# Antibody Fv variants against Gp47, mutation by mutation

The target was Gp47: MKLTFDIEPVAQGRPRFSSFGKHTRAYDPPPSAMFKGQLKHMVMPMLPTDFVPYDTAIKVDIAFYRQDKKRLSKSEKELKEKGKYRPVTRPDVDNYAKGVLDALSGIVYTDDNIIVDLHVSKHYSDEPRIEFEIEVI

The starting Fv, numbered sequentially along each chain, was: VH: QITLKESGPTLVKPTQTLTLTCTVSGFPLTYAFVNWIRQPPGKALEWLGVIYSNGRTGYNAAFMSRLTITKDNSKNQVVLTMNNMDPVDTATYYCARRDFLTHSLSFAYWGQGTLVTVSS VL: DIQMTQSPSSLSASVGDRVTITCKASQDISYWLAWYQQKPGKAPKLLIYDATNRATGVPDRFSGSGYGTDFTFTISSLQPEDIATYFCQQNYHGSRTFGQGTKLEIK

Predicted starting complex, target first:
């Protein structure tokens, strides 16, 4: 199954904590919480009306495309011409993945613990988006 | 059901500004990119530009000096504005969108198109 | 600035014939190629994406092949409803240009 989300990628931010007596609770910062809500809203109409979440071993591939810089250095232009111009700044690719995987858990698949193979990449594009692919192994 | 529909004037005089509206249904504009493409009679299709889900735009360099694309997410409307129209700008104008169930950038959903004639 | 050149510009064939249309890119575009069908007075319809994949609901008599600069579109057994103009389009890294089209007529 292939899905494309035409939205600027947002990485999982550090969880916030509230201390209350001897208990602590982790919660998402507002940008991460908003992005996860947007993904959940986008994915529901993409799925068939009779869709059942994957519940067996799956392979997942996620490609993140973030907006290009307006101006590139000479060395960056040379990398782009060679197809090697990639994001080497924050957000980190694992934080991008965590946000998407958390948002789609319980909707596309029952739990992210059934993901036995995960491939994640980050890229620049004039068309910022997230490409998602899932296969049963 | 995903639909796009172009609307606006069918006749424009040279030097005037064209304004076309693409009205979309079946998806919110906050989750999609909408493209404008035109086709002069008997000629190849020409990509004009795109408005992204976040409201940023990308334009074909050949048109960018006189082209503006805007949107109103609450009205499900994308608006094309093209200044200083010339008879060579006579074409059928389309709005289009990609398929979310593929990774392809190809246009899977098209409006019916609207013919705009530029003449005195 | 990627130019797309189609051959032939027009074609006449009989029902049941195998039809082949070619498209050549001015530079390597990998698999970033689509084929569209356009009937008179109608919007283009996407048939093939990423050079070889049929779009949803497209009959299996339509196929695409190729990689790099040279691409082929095939109708395995021409039907009367296939009268149309056919276009290739490249979408290599956000660039978008269309071929000039091939007008297909049935004898």
């Amino acid at each position: 199954m292939k899905l494309t989300f035409d939205i600027e990628p947002v990485a999982q931010g550090r969880p916030r904590f509230s201390s209350f007596g001897k208990h602590t609770r982790a919660y998402d910062p507002p940008p991460s919480a908003m992005f996860k809500g947007q993904l959940k809203h986008m994915v529901m109409p993409m799925l068939p009306t009779d869709f059942v979440p994957y519940d067996t071993a799956i392979k997942v591939d996620i490609a993140f495309y973030r907006q290009d810089k307006k101006r590139l250095s000479k060395s960056e232009k040379e990398l782009k011409e060679k197809g090697k111009y990639r994001p080497v700044t924050r957000p980190d690719v694992d934080n991008y993945a965590k946000g998407v995987l958390d948002a789609l858990s319980g909707i596309v698949y029952t739990d992210d613990n059934i993901i036995v193979d995960l491939h994640v990449s980050k890229h620049y594009s004039d068309e910022p988006r997230i490409e998602f692919e899932i296969e049963v192994i | 059901q995903i639909t796009l529909k172009e609307s606006g004037p069918t006749l424009v005089k040279p030097t005037q500004t064209l304004t076309l509206t693409c009205t979309v249904s079946g998806f919110p504009l906050t989750y999609a990119f909408v493209n404008w493409i035109r086709q002069p009679p008997g000629k190849a299709l020409e990509w004009l530009g795109v408005i992204y889900s976040n409201g940023r735009t990308g334009y074909n360099a050949a048109f960018m000096s006189r082209l503006t694309i805007t949107k109103d997410n609450s009205k499900n409307q994308v608006v094309l504005t093209m200044n200083n129209m010339d008879p060579v700008d006579t074409a059928t104008y389309y709005c289009a969108r990609r398929d979310f169930l593929t990774h392809s950038l190809s246009f899977a959903y098209w409006g019916q198109g609207t013919l705009v004639t530029v003449s005195s | 600035d990627i130019q797309m050149t189609q051959s032939p510009s027009s074609l006449s064939a009989s029902v049941g014939d195998r039809v082949t249309i070619t498209c050549k890119a001015s530079q390597d575009i990998s698999y970033w190629l689509a084929w569209y069908q356009q009937k008179p007075g109608k919007a283009p319809k996407l048939l093939i994406y990423d050079a070889t994949n049929r779009a949803t609901g497209v009959p299996d008599r339509f196929s695409g092949s190729g990689y790099g600069t040279d691409f082929t579109f095939t109708i395995s057994s021409l039907q009367p409803e296939d009268i149309a103009t056919y276009f290739c389009q490249q979408n290599y890294h956000g660039s978008r240009t269309f071929g000039q089209g091939t007008k297909l007529e049935i004898k």

All structures and binding effects described here were computed, and none was measured.

## Around the VH aromatic residues

The first mutant combined VH F33H, Y52F, F100Y and H103A. In the starting design, which served as the reference, VH F33 lay against target D6, E127 and P128, while VH Y52 touched target D126 and E127 and hydrogen-bonded to the D126 backbone. VH F100 paired its backbone with that of target T4 and touched D6 and M46. VH H103 rested on target K2 and E131 and bonded to the backbones of L3 and F132.

The predicted effect was strongly negative, and no reliable pose emerged. Alanine cannot make histidine's side-chain hydrogen bonds, so VH H103A was a plausible cause, but the four mutations could not be separated.

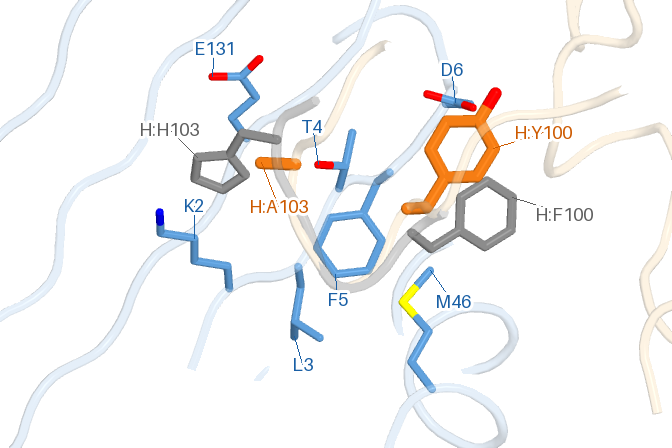
VH F100Y and H103A are overlaid on the reference pose near target K2, T4, M46 and E131, with old side chains gray, new ones orange and target residues blue. In every panel, a dashed line is a polar contact in that particular model; the discussion ignores those that don't recur across predictions.

The second mutant carried VH Y31H, Y52F and L105Y with VL G94A. VH Y31 had covered Q38, H41 and M42 on a target helix, and VH Y52 had bonded to target D126. VH L105 had grazed target E127 and R129, and VL G94 had just reached E127. The calculation heavily disfavored this set and left its placement uncertain. Reduced helix coverage or crowding near target E127 may have contributed.

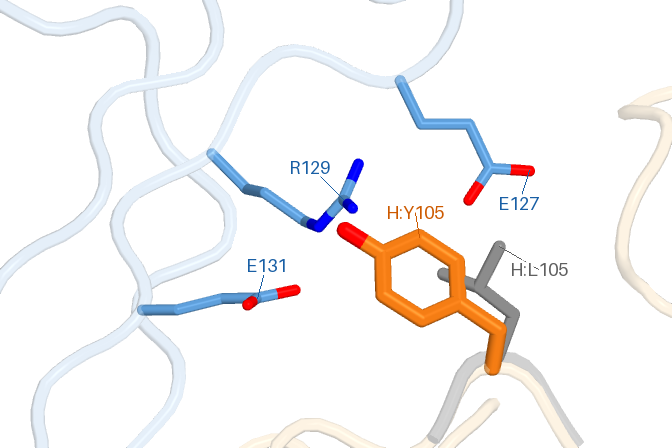
VH L105Y is superimposed on the reference pose beside target E127, R129 and E131.

## CDR-H2 and its surroundings

VH Y52Q replaced the tyrosine lying against target D126 and E127. This mutant was predicted to bind better and became the reference. The glutamine kept the hydrogen bond to the target D126 backbone and leaned on P128, while VH R98 gained a salt bridge to target E127. A slimmer, flexible side chain may have let this acidic loop settle differently against the antibody.

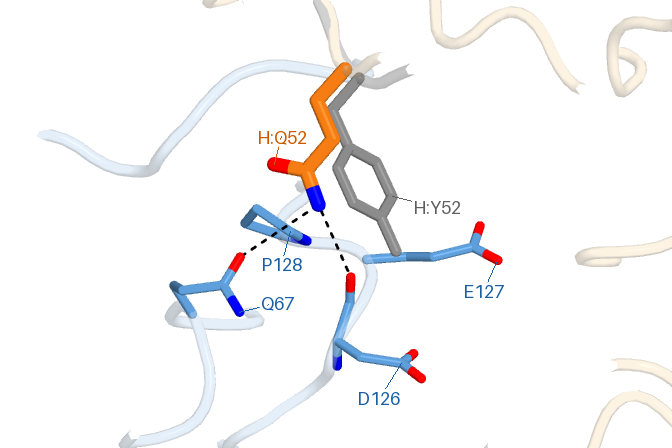
VH Y52Q is shown with target Q67, D126, E127 and P128.

VH S53T added a methyl group to a serine that hydrogen-bonded to the backbone of target D6. The result was superior by the score, so the new reference carried both VH Q52 and T53. Threonine preserved the bond and also pressed against D6. On the target helix, the VH T30 backbone gained a bond to Q38, and VH Y31 bonded to the H41 backbone and reached P45. The methyl probably filled a small space without sacrificing the hydroxyl.

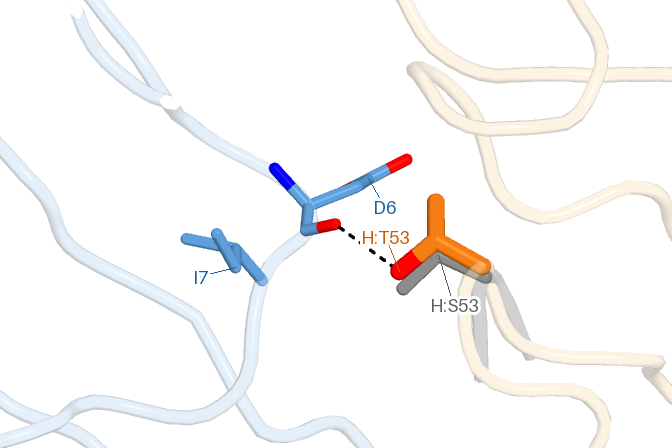
VH S53T appears beside target D6 and I7.

Next came VH Q52F, T53S, R98Q and H103N together. In the updated reference, VH Q52 bonded to target Q67 and touched P128, VH T53 held target D6, and VH H103 bridged the backbones of target L3 and F132. VH R98 formed salt bridges with target D6 and E127 while lying against the like-charged R129.

The combination was predicted to diminish binding sharply, and its geometry could not be trusted. Removing a positive charge from between two acidic residues was a likely cost, though this mutant did not isolate it.

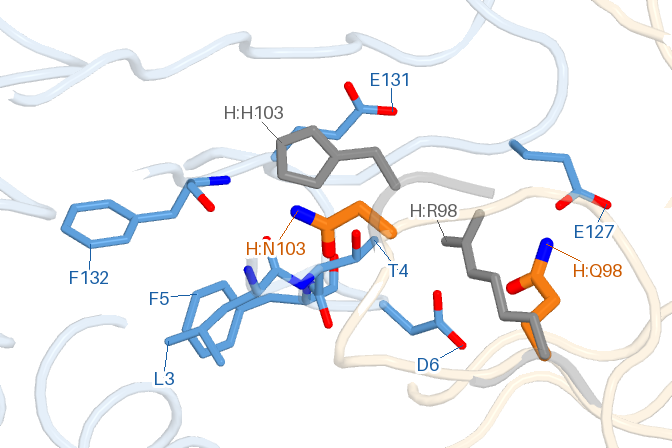
VH H103N and R98Q are laid onto the reference pose among target L3, T4, D6, E127 and F132.

VH T53P changed only the threonine that touched and bonded to target D6. It was far inferior by the score, with no dependable model of the complex. Proline has neither the hydroxyl shared by serine and threonine nor a backbone NH, and it restricts loop shape, so it probably could not maintain the D6 bond.

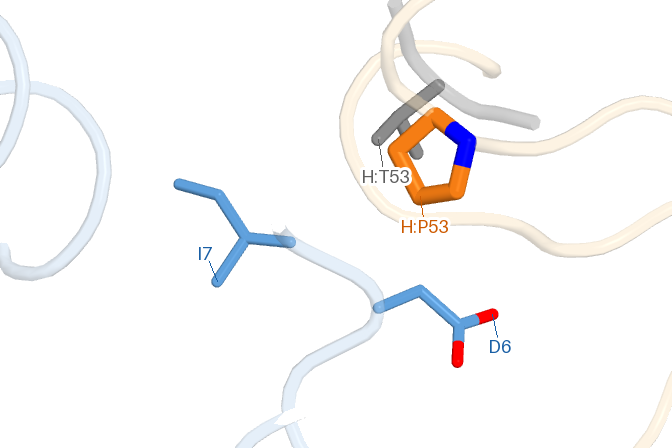
VH T53P is overlaid on the reference pose next to target D6 and I7.

## CDR-H1 and contacts across the interface

Another mutant joined VH Y31G, F33W, R56N and H103A. VH Y31 had covered target H41, M42 and P45, and VH F33 had sat against target D6, E127 and P128. VH R56 had formed a salt bridge with target E8 and touched Q67, while VH H103 had bonded to target L3 and F132.

Predicted binding was much worse, and the Fv found no convincing position. Three contacting side chains shrank while a fourth grew, so both lost contacts and crowding were possible.

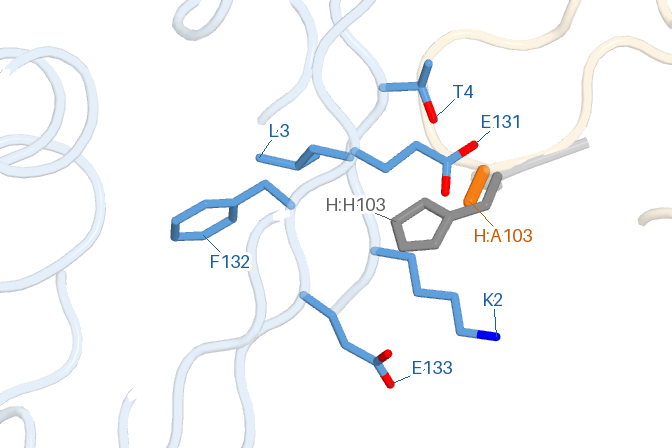
VH H103A is placed on the reference pose with target K2, L3, E131 and F132.

VH T30E, N35P and L105V were then combined with VL H93P. The VH T30 backbone had bonded to target Q38, VH N35 had skimmed target E127, VH L105 had leaned on target R129, and VL H93 had met target K80. The calculation strongly disfavored the mutant and gave no reliable contacts. Two new prolines might have distorted the antibody backbone, although neither was tested alone.

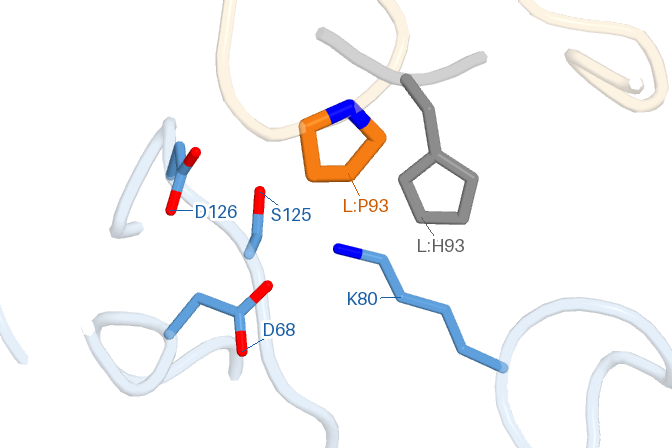
VL H93P is shown with target D68, K80, S125 and D126.

VH A32R lengthened an alanine that made only marginal contact with target D6. Its predicted effect was very negative, and the binding pose was unresolved. An arginine near an aspartate can look attractive, but a salt bridge needs room and the proper direction. This position may have offered neither.

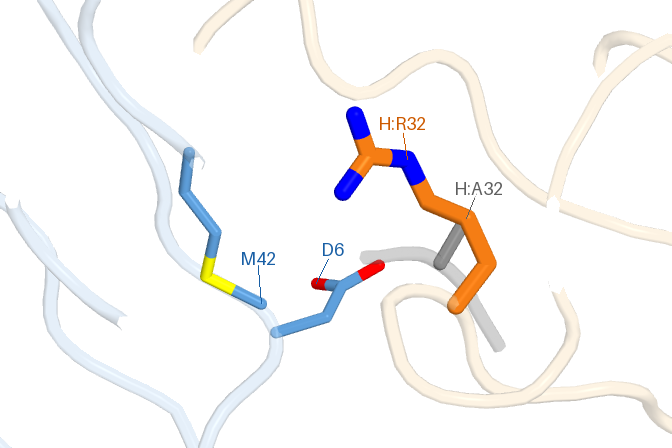
VH A32R is drawn near target D6 and M42.

## CDR-L3 and CDR-H3

VL R96T replaced an arginine that lay against target E127 and formed a salt bridge with it. The mutant was predicted to bind far worse and could not be placed with confidence. Threonine is short and neutral, so the loss of that charge pair was the simplest explanation.

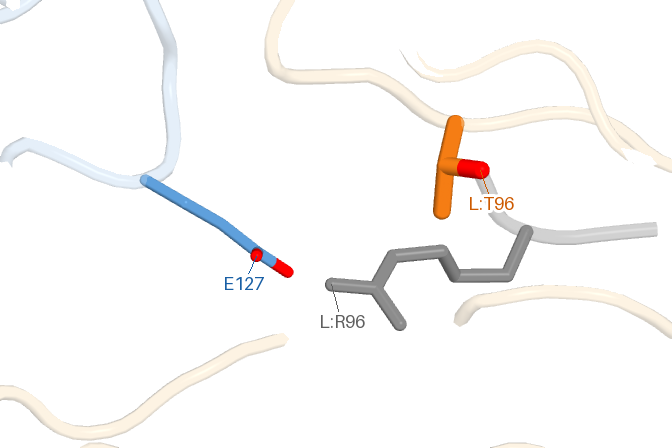
VL R96T is shown beside target E127.

VH L101E put a carboxylate where leucine had rested on target M46. By the score, it was greatly inferior. The glutamate only brushed target K2 and M46. VH H103 lost its bonds to the target L3 and F132 backbones, instead bonding to T4 and leaning on F132, and VH R98 lost its packing against target R129. A negative charge beside methionine may have shifted the loop, spreading the cost beyond the mutated residue.

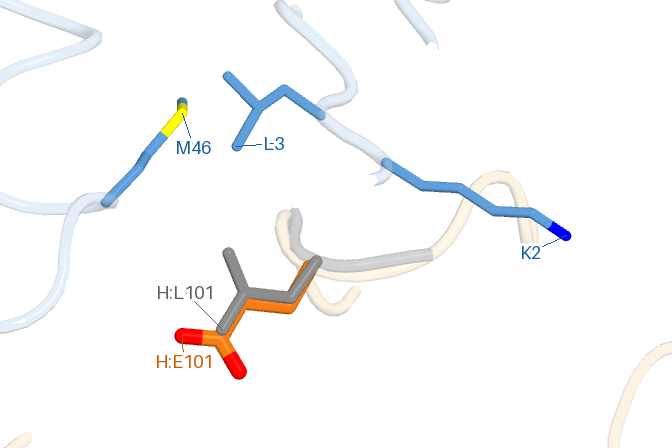
VH L101E appears with target K2, L3 and M46.

VH R98Y introduced an aromatic ring in place of the arginine that bridged target D6 and E127. This was predicted to diminish binding severely, and no trustworthy pose remained. Tyrosine can donate a hydrogen bond, but it presumably could not stand in for a positive charge between two carboxylates.

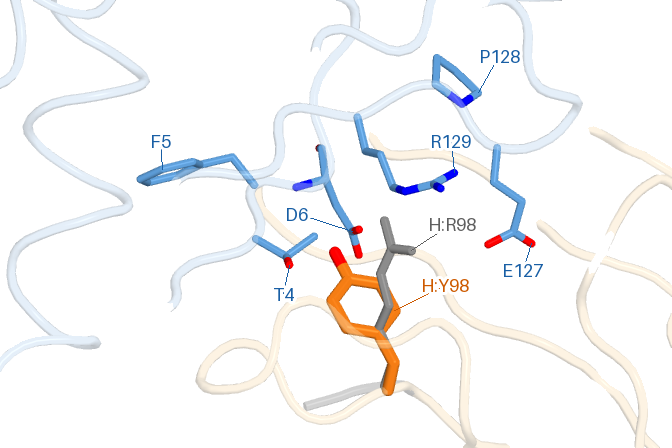
VH R98Y is superimposed on the reference pose near target T4, D6, E127 and R129.

VH R98L exchanged the same partner of target D6 and E127 for a smaller, aliphatic residue. It too was heavily disfavored by the calculation and lacked a settled pose. Two neutral side chains of different shape had now fared alike, which suggested that the site depended on arginine's charge and reach, despite the nearby target R129.

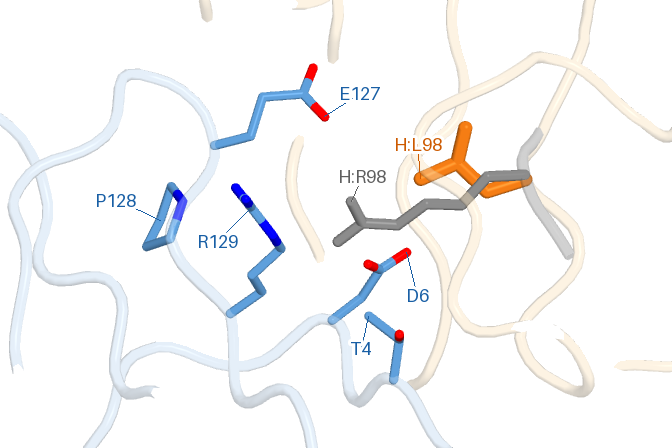
VH R98L is overlaid on the reference pose among target D6, E127, P128 and R129.

## Along the target strands

The next mutant contained VH F33Y, L101R and H103N with VL W32R. VH F33 had contacted target D6, E127 and P128, VH L101 had touched target M46, and VH H103 had bonded to target L3 and F132. VL W32 had scarcely reached target R129 and E131. The predicted effect was roughly neutral, and the reference stayed in place.

VH Y33 added a hydrogen bond to the target P128 backbone, and VH R101 made one to the target M46 backbone. VH N103 stayed against target K2 and E131 but traded its backbone partners for a bond to T4. VL R32 bonded to target Y65 and formed a salt bridge with E131, though close to the positive R129. Gains and losses may have cancelled.

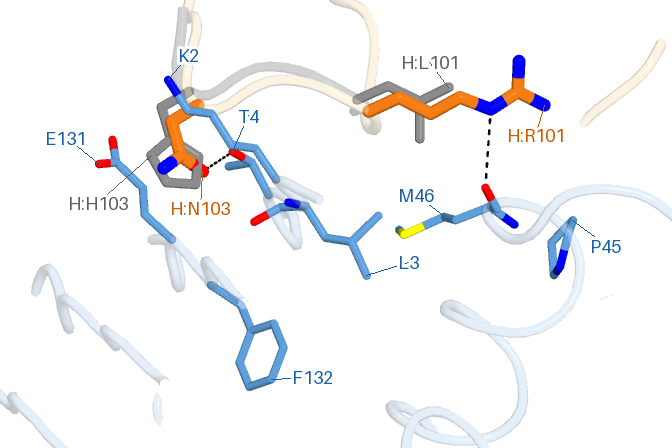
VH H103N and L101R are shown with target K2, T4, M46 and E131.

VH L105Y, this time alone, enlarged the leucine that leaned on target R129. The mutant was predicted to bind worse. Tyrosine touched target E127 and R129 and hydrogen-bonded to the latter, but VH Y31 lost its bond to target H41 and its contact with P45. The bond to target Q67 also passed from VH Q52 to VH R56. The larger ring may have gained local contacts by tilting the Fv away from the helix.

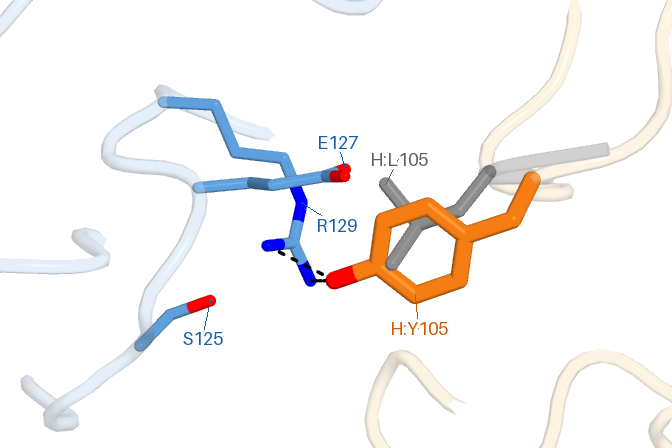
VH L105Y is drawn beside target S125, E127 and R129.

VH T102F altered a residue whose backbone hydrogen-bonded to target T4. It proved far inferior by the score. That bond survived, and VH H103 even gained contact with target E133, so the contacts did not explain the result.

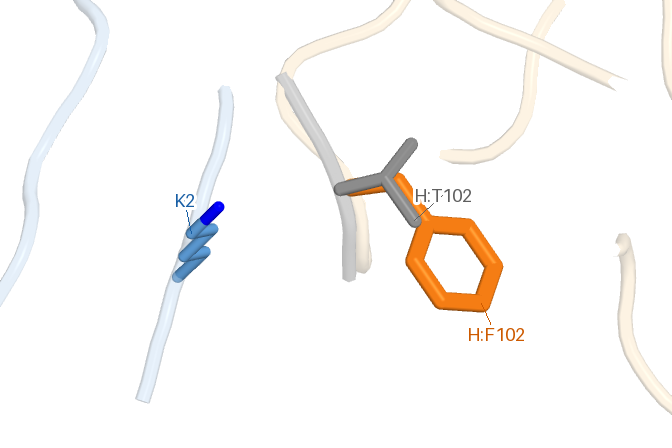
VH T102F is shown near target K2.

VH F33H, Q52F and F100Y were combined with VL W32R. VH F33 had lain against target D6, E127 and P128, and VH Q52 had bonded to target Q67 and touched P128. VH F100 had paired with the target T4 backbone and contacted D6 and M46, while VL W32 had grazed target R129 and E131. This set was predicted to boost binding and became the reference.

VH H33 kept its hold on target D6 and bonded to the P128 backbone, while VH F52 covered target E127 and P128. VH Y100 retained the target T4 pairing and M46 contact and added a bond to the P45 backbone. VL R32 formed a salt bridge with target E131, again near R129. Elsewhere, VH R98 gained contact with target T4, while VH R56 and L101 lost their packing against target Q67 and M46, respectively.

Polar groups on the rings may have satisfied exposed target backbone while preserving packing, but no single mutation could be credited. VH H33, F52 and Y100 had all been present in the first mutant, which cast further suspicion on VH H103A there, although the two mutants also differed at VH 53 and VL 32.

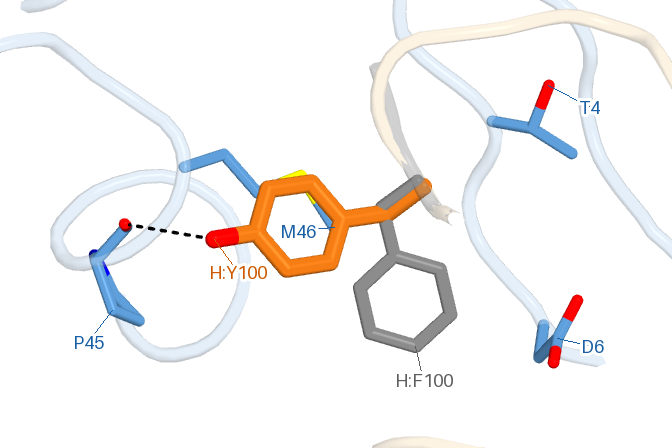
VH F100Y appears with target T4, D6, P45 and M46.

## The whole interface

That mutant was the best design overall. It differed from the start by VH F33H, Y52F, S53T and F100Y and VL W32R, was predicted to bind far better, and had a confidently modelled interface.

Its sequence was: VH: QITLKESGPTLVKPTQTLTLTCTVSGFPLTYAHVNWIRQPPGKALEWLGVIFTNGRTGYNAAFMSRLTITKDNSKNQVVLTMNNMDPVDTATYYCARRDYLTHSLSFAYWGQGTLVTVSS VL: DIQMTQSPSSLSASVGDRVTITCKASQDISYRLAWYQQKPGKAPKLLIYDATNRATGVPDRFSGSGYGTDFTFTISSLQPEDIATYFCQQNYHGSRTFGQGTKLEIK

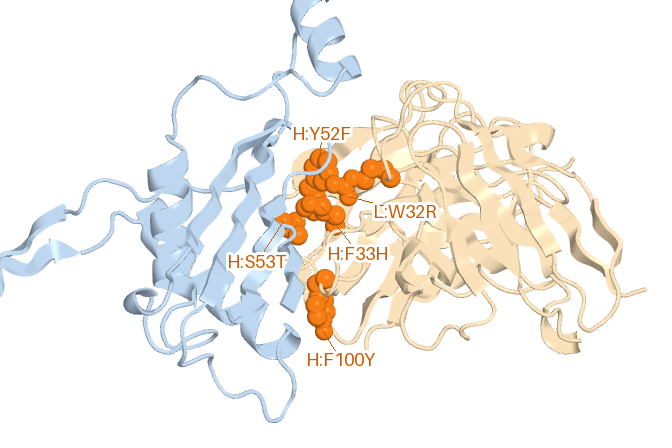
The final complex is shown with Gp47 pale blue, the Fv pale orange and the side chains that differ from the start as orange spheres.

Against Gp47, the predictions favored well-placed positive charges: VH R98 at target D6 and VL R96 at target E127. Every single replacement of either was strongly disfavored. VL R32 supplied another charge at target E131, though it was never tested alone.

They also favored hydrogen bonds to the target backbone combined with close packing. Threonine suited VH 53 at target D6, and the best design had VH Y31 at target H41, VH H33 at target P128 and VH Y100 at target P45. CDR-H3 held the target strands through backbone bonds from VH 100 and 102 to T4, and through VH H103 at L3 and F132. Asparagine at VH 103 was tolerated in one combination, whereas alanine appeared only in strongly disfavored ones. VH 52 accepted glutamine or, in combination, phenylalanine, both touching target P128.

The calculations argued against proline at VH 53, glutamate at VH 101, and the larger side chains tried at VH 32, 102 and 105. A nearby opposite charge or an extra local contact did not by itself improve predicted binding, so each mutation had to be judged by its effect on the whole interface.